The starting design, an 88-residue helical minibinder, sat against a Streptomyces serine/threonine protein kinase, or possibly one domain of it, mainly through its first and fifth helices and its C-terminal tail. All structures were computed, as was every judgment of whether a mutation strengthened, weakened or preserved binding; nothing was measured.

Target: MTSPTARPSSPQAPQGYRIAKDPKGFALAVPEGFRRQVEGARVFYESSDGTYRIGIEEAAAGRGGPLAAQRRADASGPRDNPGYRDGRVSETTRNGRPAALREFTWDGLRDGKGDRRSFDLCWEEGGRRFDVWVSAPVGEAAQARRYFDAAVDTFVRR

Starting binder: MDERLKRIVDWIAKKMPEDEKEKFYKALSNEPSKEAQQILIDLVLKALGISPDSQKKIKKAVKKKKKFKDNEEFLREVLKLIHRPQKF

Computed backbone of the complex, before any changes:
Amino acid sequence: MTSPTARPSSPQAPQGYRIAKDPKGFALAVPEGFRRQVEGARVFYESSDGTYRIGIEEAAAGRGGPLAAQRRADASGPRDNPGYRDGRVSETTRNGRPAALREFTWDGLRDGKGDRRSFDLCWEEGGRRFDVWVSAPVGEAAQARRYFDAAVDTFVRR
Amino acid sequence: MDERLKRIVDWIAKKMPEDEKEKFYKALSNEPSKEAQQILIDLVLKALGISPDSQKKIKKAVKKKKKFKDNEEFLREVLKLIHRPQKF
């Protein structure tokens, strides 16, 4: 049995990712090459060709916790995303705290890529609601889920 | 207009007051012109709640192309440039 040579210490991002220390007071792992965009209160990290979008939003916590928030978002889905369909809301946890996952399909706004699938995790922390989501074309949903898991698993407030 | 674009157009129009909706569909069906395209981009960006700073950037980027074969092509370029976070 050979000894391990060296163990790299944290805080390195997973291979192919970088840690984004965001001016809005959080950090998370995003894939290398993704560029930051801001629209209102929302922060996006987007691949260069627009295939994958990671979004982050912090807001005031609403009534009923993350599950109720996702159920309200599902109900308003047709208003918020063209062609919203196949919404699924499920309870889960994040770092031992209640969280809720919402998945859905929608039309997307860009030509030539077809419909999009989105994954959104909602949780509450310190009296605030957080959403982290990833959207991508339906055919890229497996990779989108991996980006989503990495973003959710590495997200920290600063 | 293909069915996907038609669905998006109708979804955007649904966010508009009735008088703006009428102007929107009329402008979209007109011959391409600066006037029709100005009406289209103003109404779309307003309906989607795009921030003033983002509206400036989108309008500047669309001007770089300058010519569109019809107002549908113009609208497709506008939609391509929107970074508004759809609610997922």

On binder helix 1, W11 lay against target R79 through P82, K15 bonded to the R79 backbone, R4 and R7 engaged target D107, and I8 rested on target L109. Binder S54 and P85 met target E39, while R76 paired with target D111 and H83 bonded to target E46 and R53. In the tail, K87 contacted target R42 and N81. This design was the first reference, the best so far, from which each candidate was made and against which it was judged.

The first candidate, G49->K/L79->A/Q86->N, had lower predicted affinity. N86 made a backbone hydrogen bond to target R42, while K49 and A79 only grazed the surface, and binder P85 traded target E39 for W106. These contacts did not explain the loss.

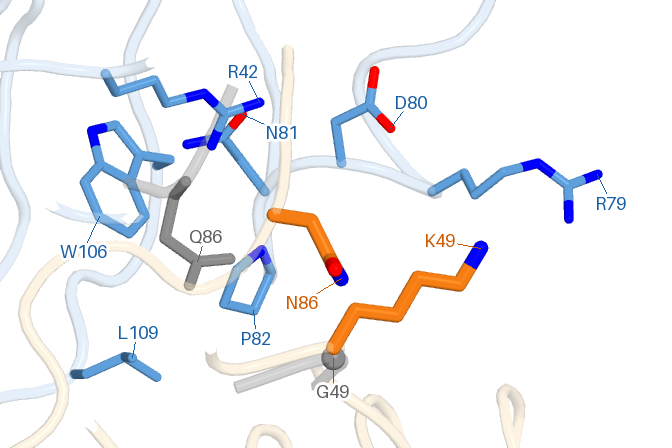
Q86->N and G49->K near target R42, N81 and W106, with old side chains gray, new ones orange and target residues blue. Only one of the repeated predictions is pictured each time, with dashes for its possible hydrogen bonds; some don't hold up in repeat predictions, and the text doesn't count them.

With W11->F/S51->A, predicted binding was weaker. Phenylalanine kept the packing on target R79 through P82 but, lacking the indole NH, lost the hydrogen bonds to the P78 and R79 backbone. That loss plausibly outweighed the new backbone bond from A51 to target E39.

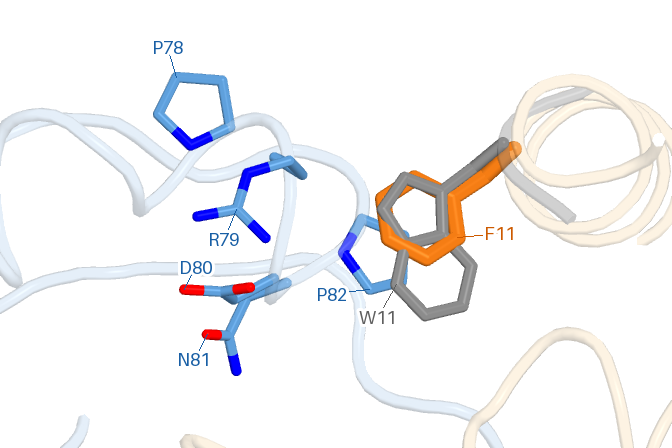
W11->F beside target P78 through P82.

R4->Y/I50->H/Q86->L lowered predicted affinity. Y4 leaned on target G114 where arginine had bonded to the D107 backbone. H50 made no lasting contact, and L86 only brushed the target. The missing hydrogen bond may have mattered, even though binder K87 gained a salt bridge to target E57.

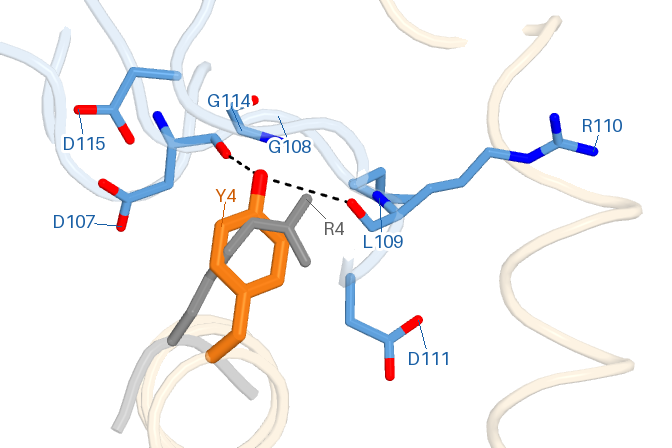
R4->Y beside target D107 through D111, G114 and D115.

For R7->H/W11->D/F88->T, predicted binding was far weaker, and the binder could not be placed reliably. The mutations removed both the arginine paired with target D107 and the large ring on target R79 through P82, so helix 1 probably lost much of its grip.

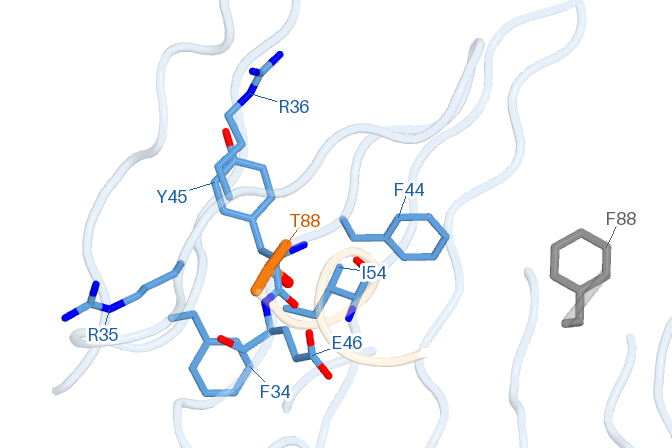
F88->T, with the variant laid onto the reference pose, near target F34 through R36 and F44 through E46.

R7->Y/K15->V/Q86->G gave much lower predicted affinity and no trustworthy pose. Tyrosine could not replace the salt bridge to target D107, nor valine the hydrogen bond to the target R79 backbone, and glycine may have loosened the tail. Their separate costs were unknown.

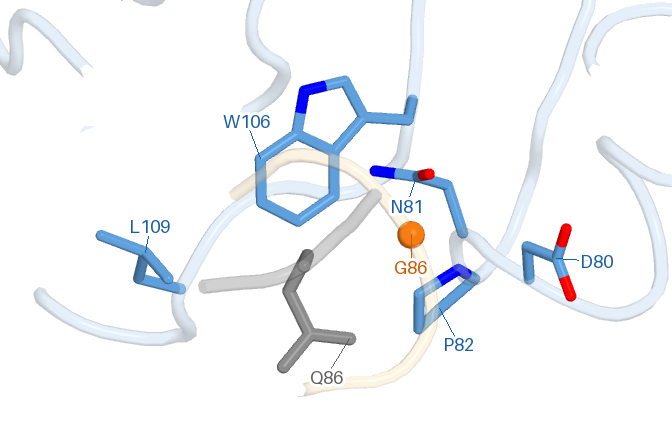
Q86->G near target D80, N81, P82, W106 and L109.

K80->M/F88->Y raised predicted affinity. F88 had merely skimmed the target, whereas Y88 settled against target F104, W106, S118, D120 and W133, hydrogen-bonded to R102 and D120, and bonded through its backbone to S135. Tyrosine apparently suited this site by offering a ring to the aromatic residues and a hydroxyl to the charged ones. M80, like the lysine, hardly reached target R110, making Y88 the likelier cause. Both mutations entered the reference.

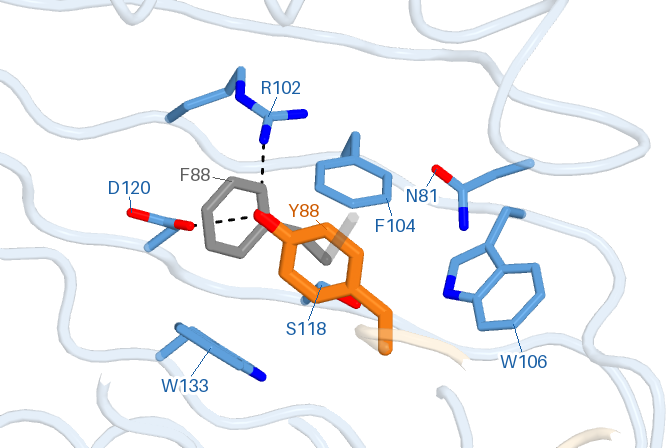
F88->Y among target R102, F104, W106, D120 and W133.

Predicted binding for K87->L/Y88->F was far weaker. In the new reference, K87 lay against target R42 and W133, bonded through its backbone to W133 and formed a salt bridge with D120. Leucine kept only glancing contacts, and F88 left the aromatic site for a backbone bond to target D80. The pose shifted, and binder R84 and Q86 lost their backbone bonds to target R53, suggesting that the two terminal residues had anchored the whole tail.

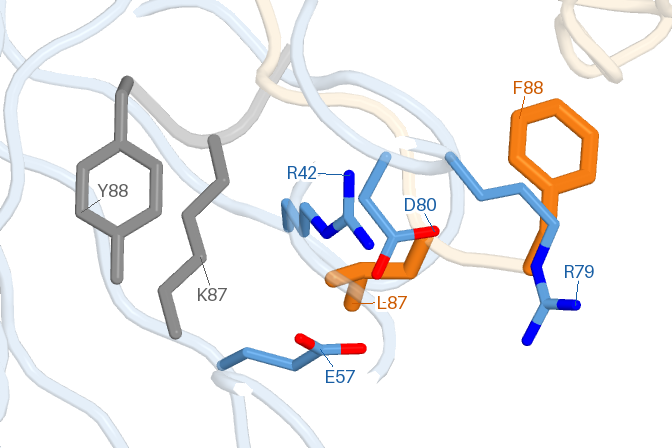
Y88->F and K87->L near target R42, E57, R79 and D80, with the old binder laid onto the new pose.

R76->L/L79->E/K87->E had far lower predicted affinity, with no dependable placement. It removed the positive partners of target D111 and D120. A glutamate at binder position 87 would presumably also have been repelled by the acid that lysine had engaged.

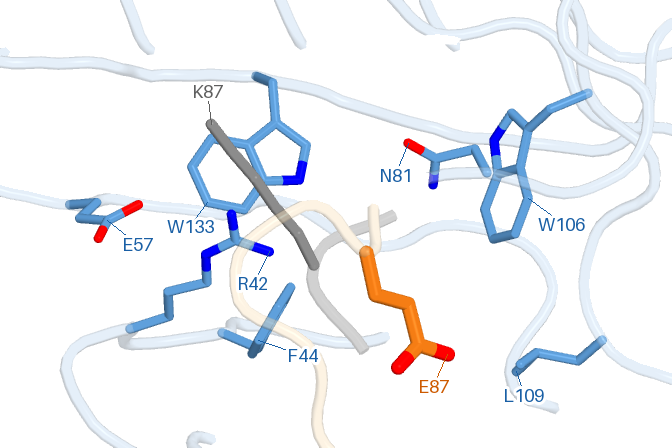
K87->E near target R42, F44, E57 and W133.

With L79->D/R84->L/K87->D, predicted binding was much weaker and the pose again uncertain. Charge reversal at position 87 was a shared suspect, but both this candidate and the previous one also put an acid at position 79, beside the target's hydrophobic L109.

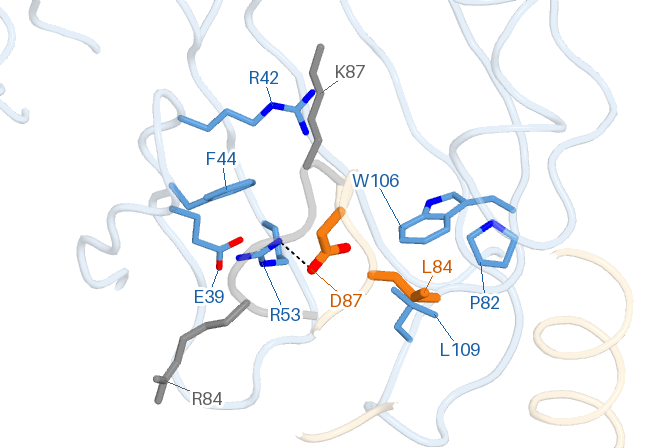
K87->D and R84->L near target E39, R42, F44 and R53.

S54->Y/P85->H/K87->L sharply lowered predicted affinity. H85 gained packing and a hydrogen bond with target E39, which Y54 only brushed. However, L87 lost the lysine's hold on target D120 and W133, and the unchanged binder Y88 lost its hydrogen bond to target D120 and its packing on S118. K87 therefore seemed to help seat its neighbor.

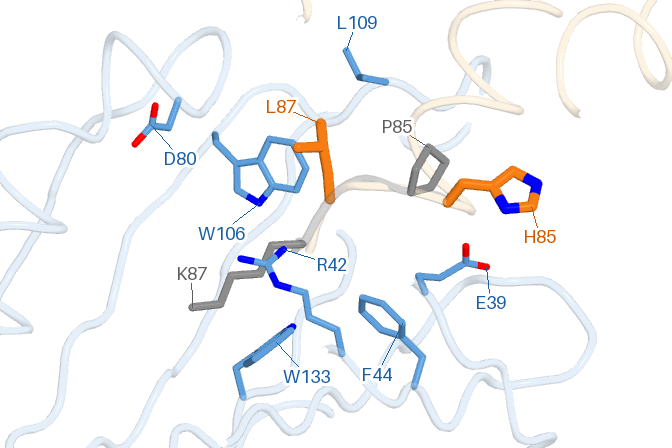
K87->L and P85->H near target E39, R42, F44 and W133.

For L79->M/M80->A/Y88->E, predicted binding was weaker. M79 packed against target L109 and A80 made a backbone bond to target R110, but E88 found no stable partner, and binder R84, Q86 and K87 lost backbone bonds. With no ring and the same charge as target D120, glutamate was probably a poor fit for the tyrosine's site.

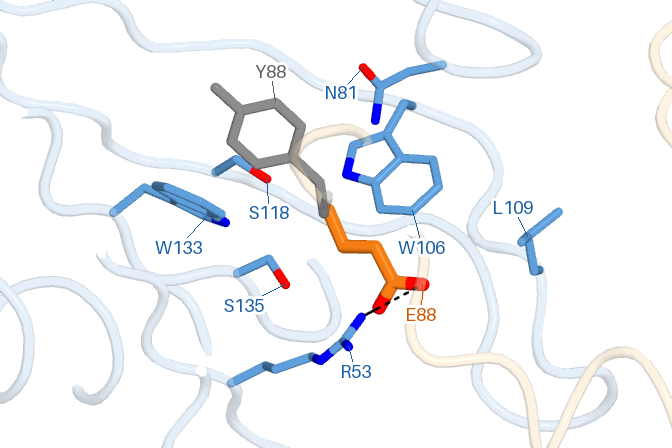
Y88->E near target W106, S118, W133 and S135.

F68->Y/H83->M/Q86->M left predicted affinity essentially unchanged. Position 68 stayed off the interface, and M83 kept contact with target R110 while giving up R53. M86 retained the bond to target R53, which ran through the binder's backbone and so did not require glutamine. The reference stayed as it was.

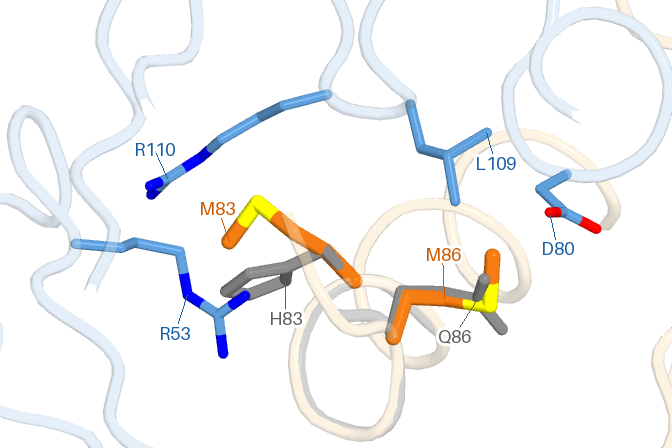
Q86->M and H83->M near target R53, D80, L109 and R110.

R4->K/H83->Q/Q86->M gave stronger predicted binding. R4 had bonded to the backbone of target D107 and G108; lysine bonded to that of D107 and G114, lay against D107 and D111, and formed a salt bridge with D115, a reasonable match for this acidic loop. Binder L5 also reached target D111, while Q83 and M86 kept their backbone bonds to target R53. The contacts pointed to K4, although it was not tested alone. All three mutations were carried forward.

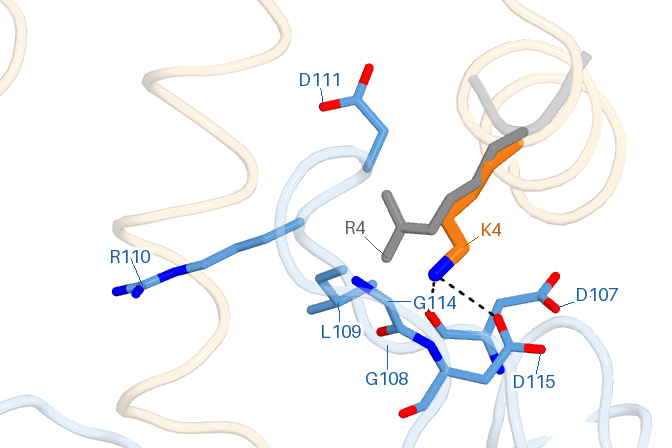
R4->K beside target D107, D111, G114 and D115.

With R76->Y/M80->S/P85->V, predicted affinity was higher. Y76 exchanged the salt bridge to target D111 for packing across both R110 and D111. The small, polar S80 added a hydrogen bond to target R110, and V85 rested on target E39, which proline had only grazed. Binder Q83 gained contacts with target W106 and the L109 backbone. K4 picked up the target R110 backbone but lost its packing and its D115 salt bridge. A closer fit of helix 5 to this target loop may explain the gain, and the candidate became the reference.

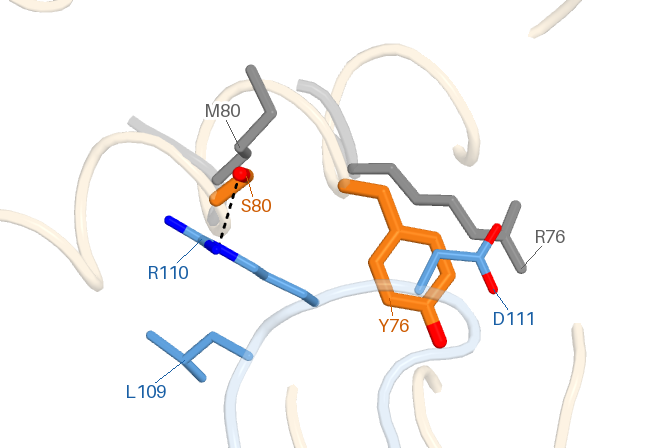
R76->Y and M80->S against target L109, R110 and D111.

S80->T/M86->F/K87->L made predicted binding far weaker. The reference K87 had formed salt bridges with target E57, D120 and D131; leucine instead contacted target L109 and R53. T80 lost the hydrogen bond to target R110, and F86 lost methionine's packing on target W106 and L109. Binder Y88 again let go of target D120, supporting its inferred dependence on the lysine.

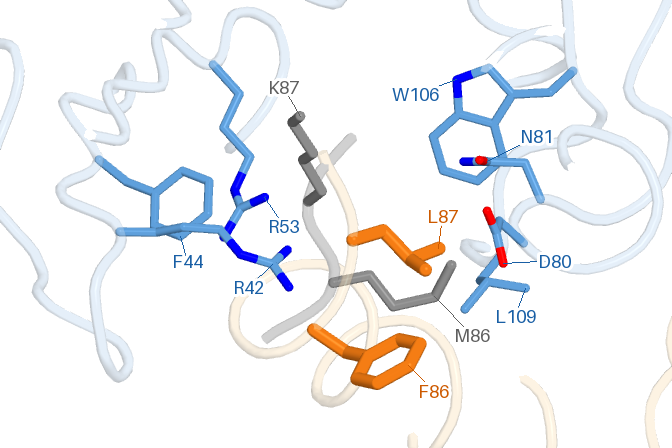
K87->L and M86->F near target R42, R53, W106 and L109.

Predicted affinity for I8->R/S54->I/Y88->W was much lower. R8 added hydrogen bonds to the target backbone from D107 to L109, but binder K4 lost its own bonds to that loop, and I54 replaced a hydrogen bond to target E39 with packing. W88 contacted target D80, N81, W106 and L109, without tyrosine's bonds to R102 and D120. The bulkier ring, lacking a hydroxyl, probably could not sit the same way.

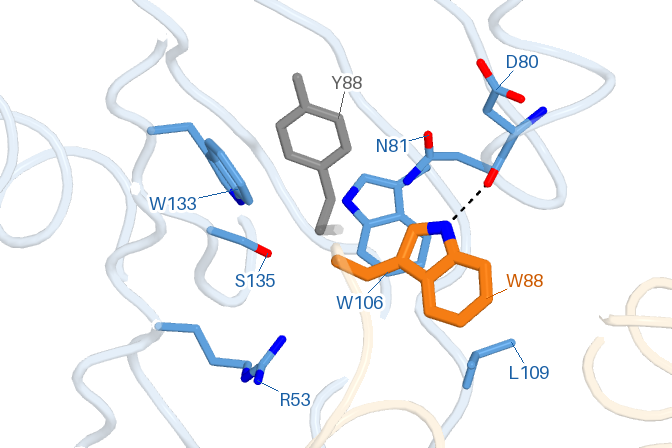
Y88->W near target D80, N81, W106, L109 and W133.

The best design overall was the one reached with R76->Y/M80->S/P85->V. Relative to the start it carried R4->K/R76->Y/K80->S/H83->Q/P85->V/Q86->M/F88->Y, with far stronger predicted binding and a confidently modelled interface.

Final binder: MDEKLKRIVDWIAKKMPEDEKEKFYKALSNEPSKEAQQILIDLVLKALGISPDSQKKIKKAVKKKKKFKDNEEFLYEVLSLIQRVMKY

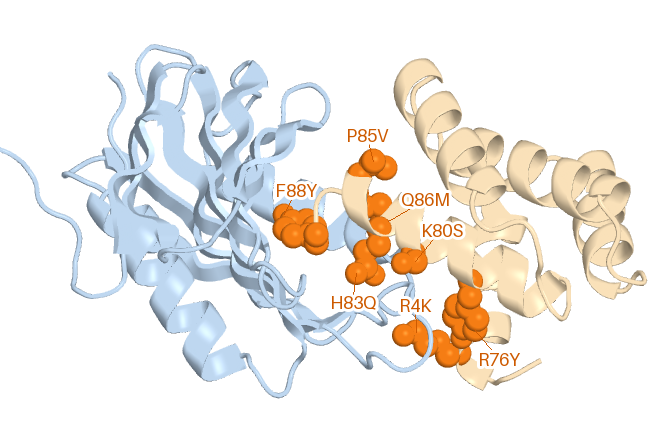
The final complex, with the target pale blue, the binder pale orange and side chains that differ from the start as orange spheres.

Above all, the predictions favored a binder tail ending in K87 and Y88: a positive side chain for target E57, D120 and D131, followed by a ring that lay among target F104, W106 and W133 with a hydroxyl for R102 and D120. Backbone bonds from binder positions 84 and 86 to target R53 accompanied this arrangement. Along the target loop from D107 to D111, they favored positive side chains at binder positions 4 and 7, hydrophobic ones at 8, 79, 82 and 86 around target L109, and an aromatic at 76 with polar residues at 80 and 83 beside target R110. Binder W11 supplied both a broad ring and a hydrogen-bond donor to target P78 through P82, while binder S54 and V85 covered target E39.

Because mutations always came in groups, these assignments remained inferences. Still, the predictions argued against leucine or an acid at binder position 87, an acid at 79, replacing Y88 even with another aromatic, and giving up R7 or W11.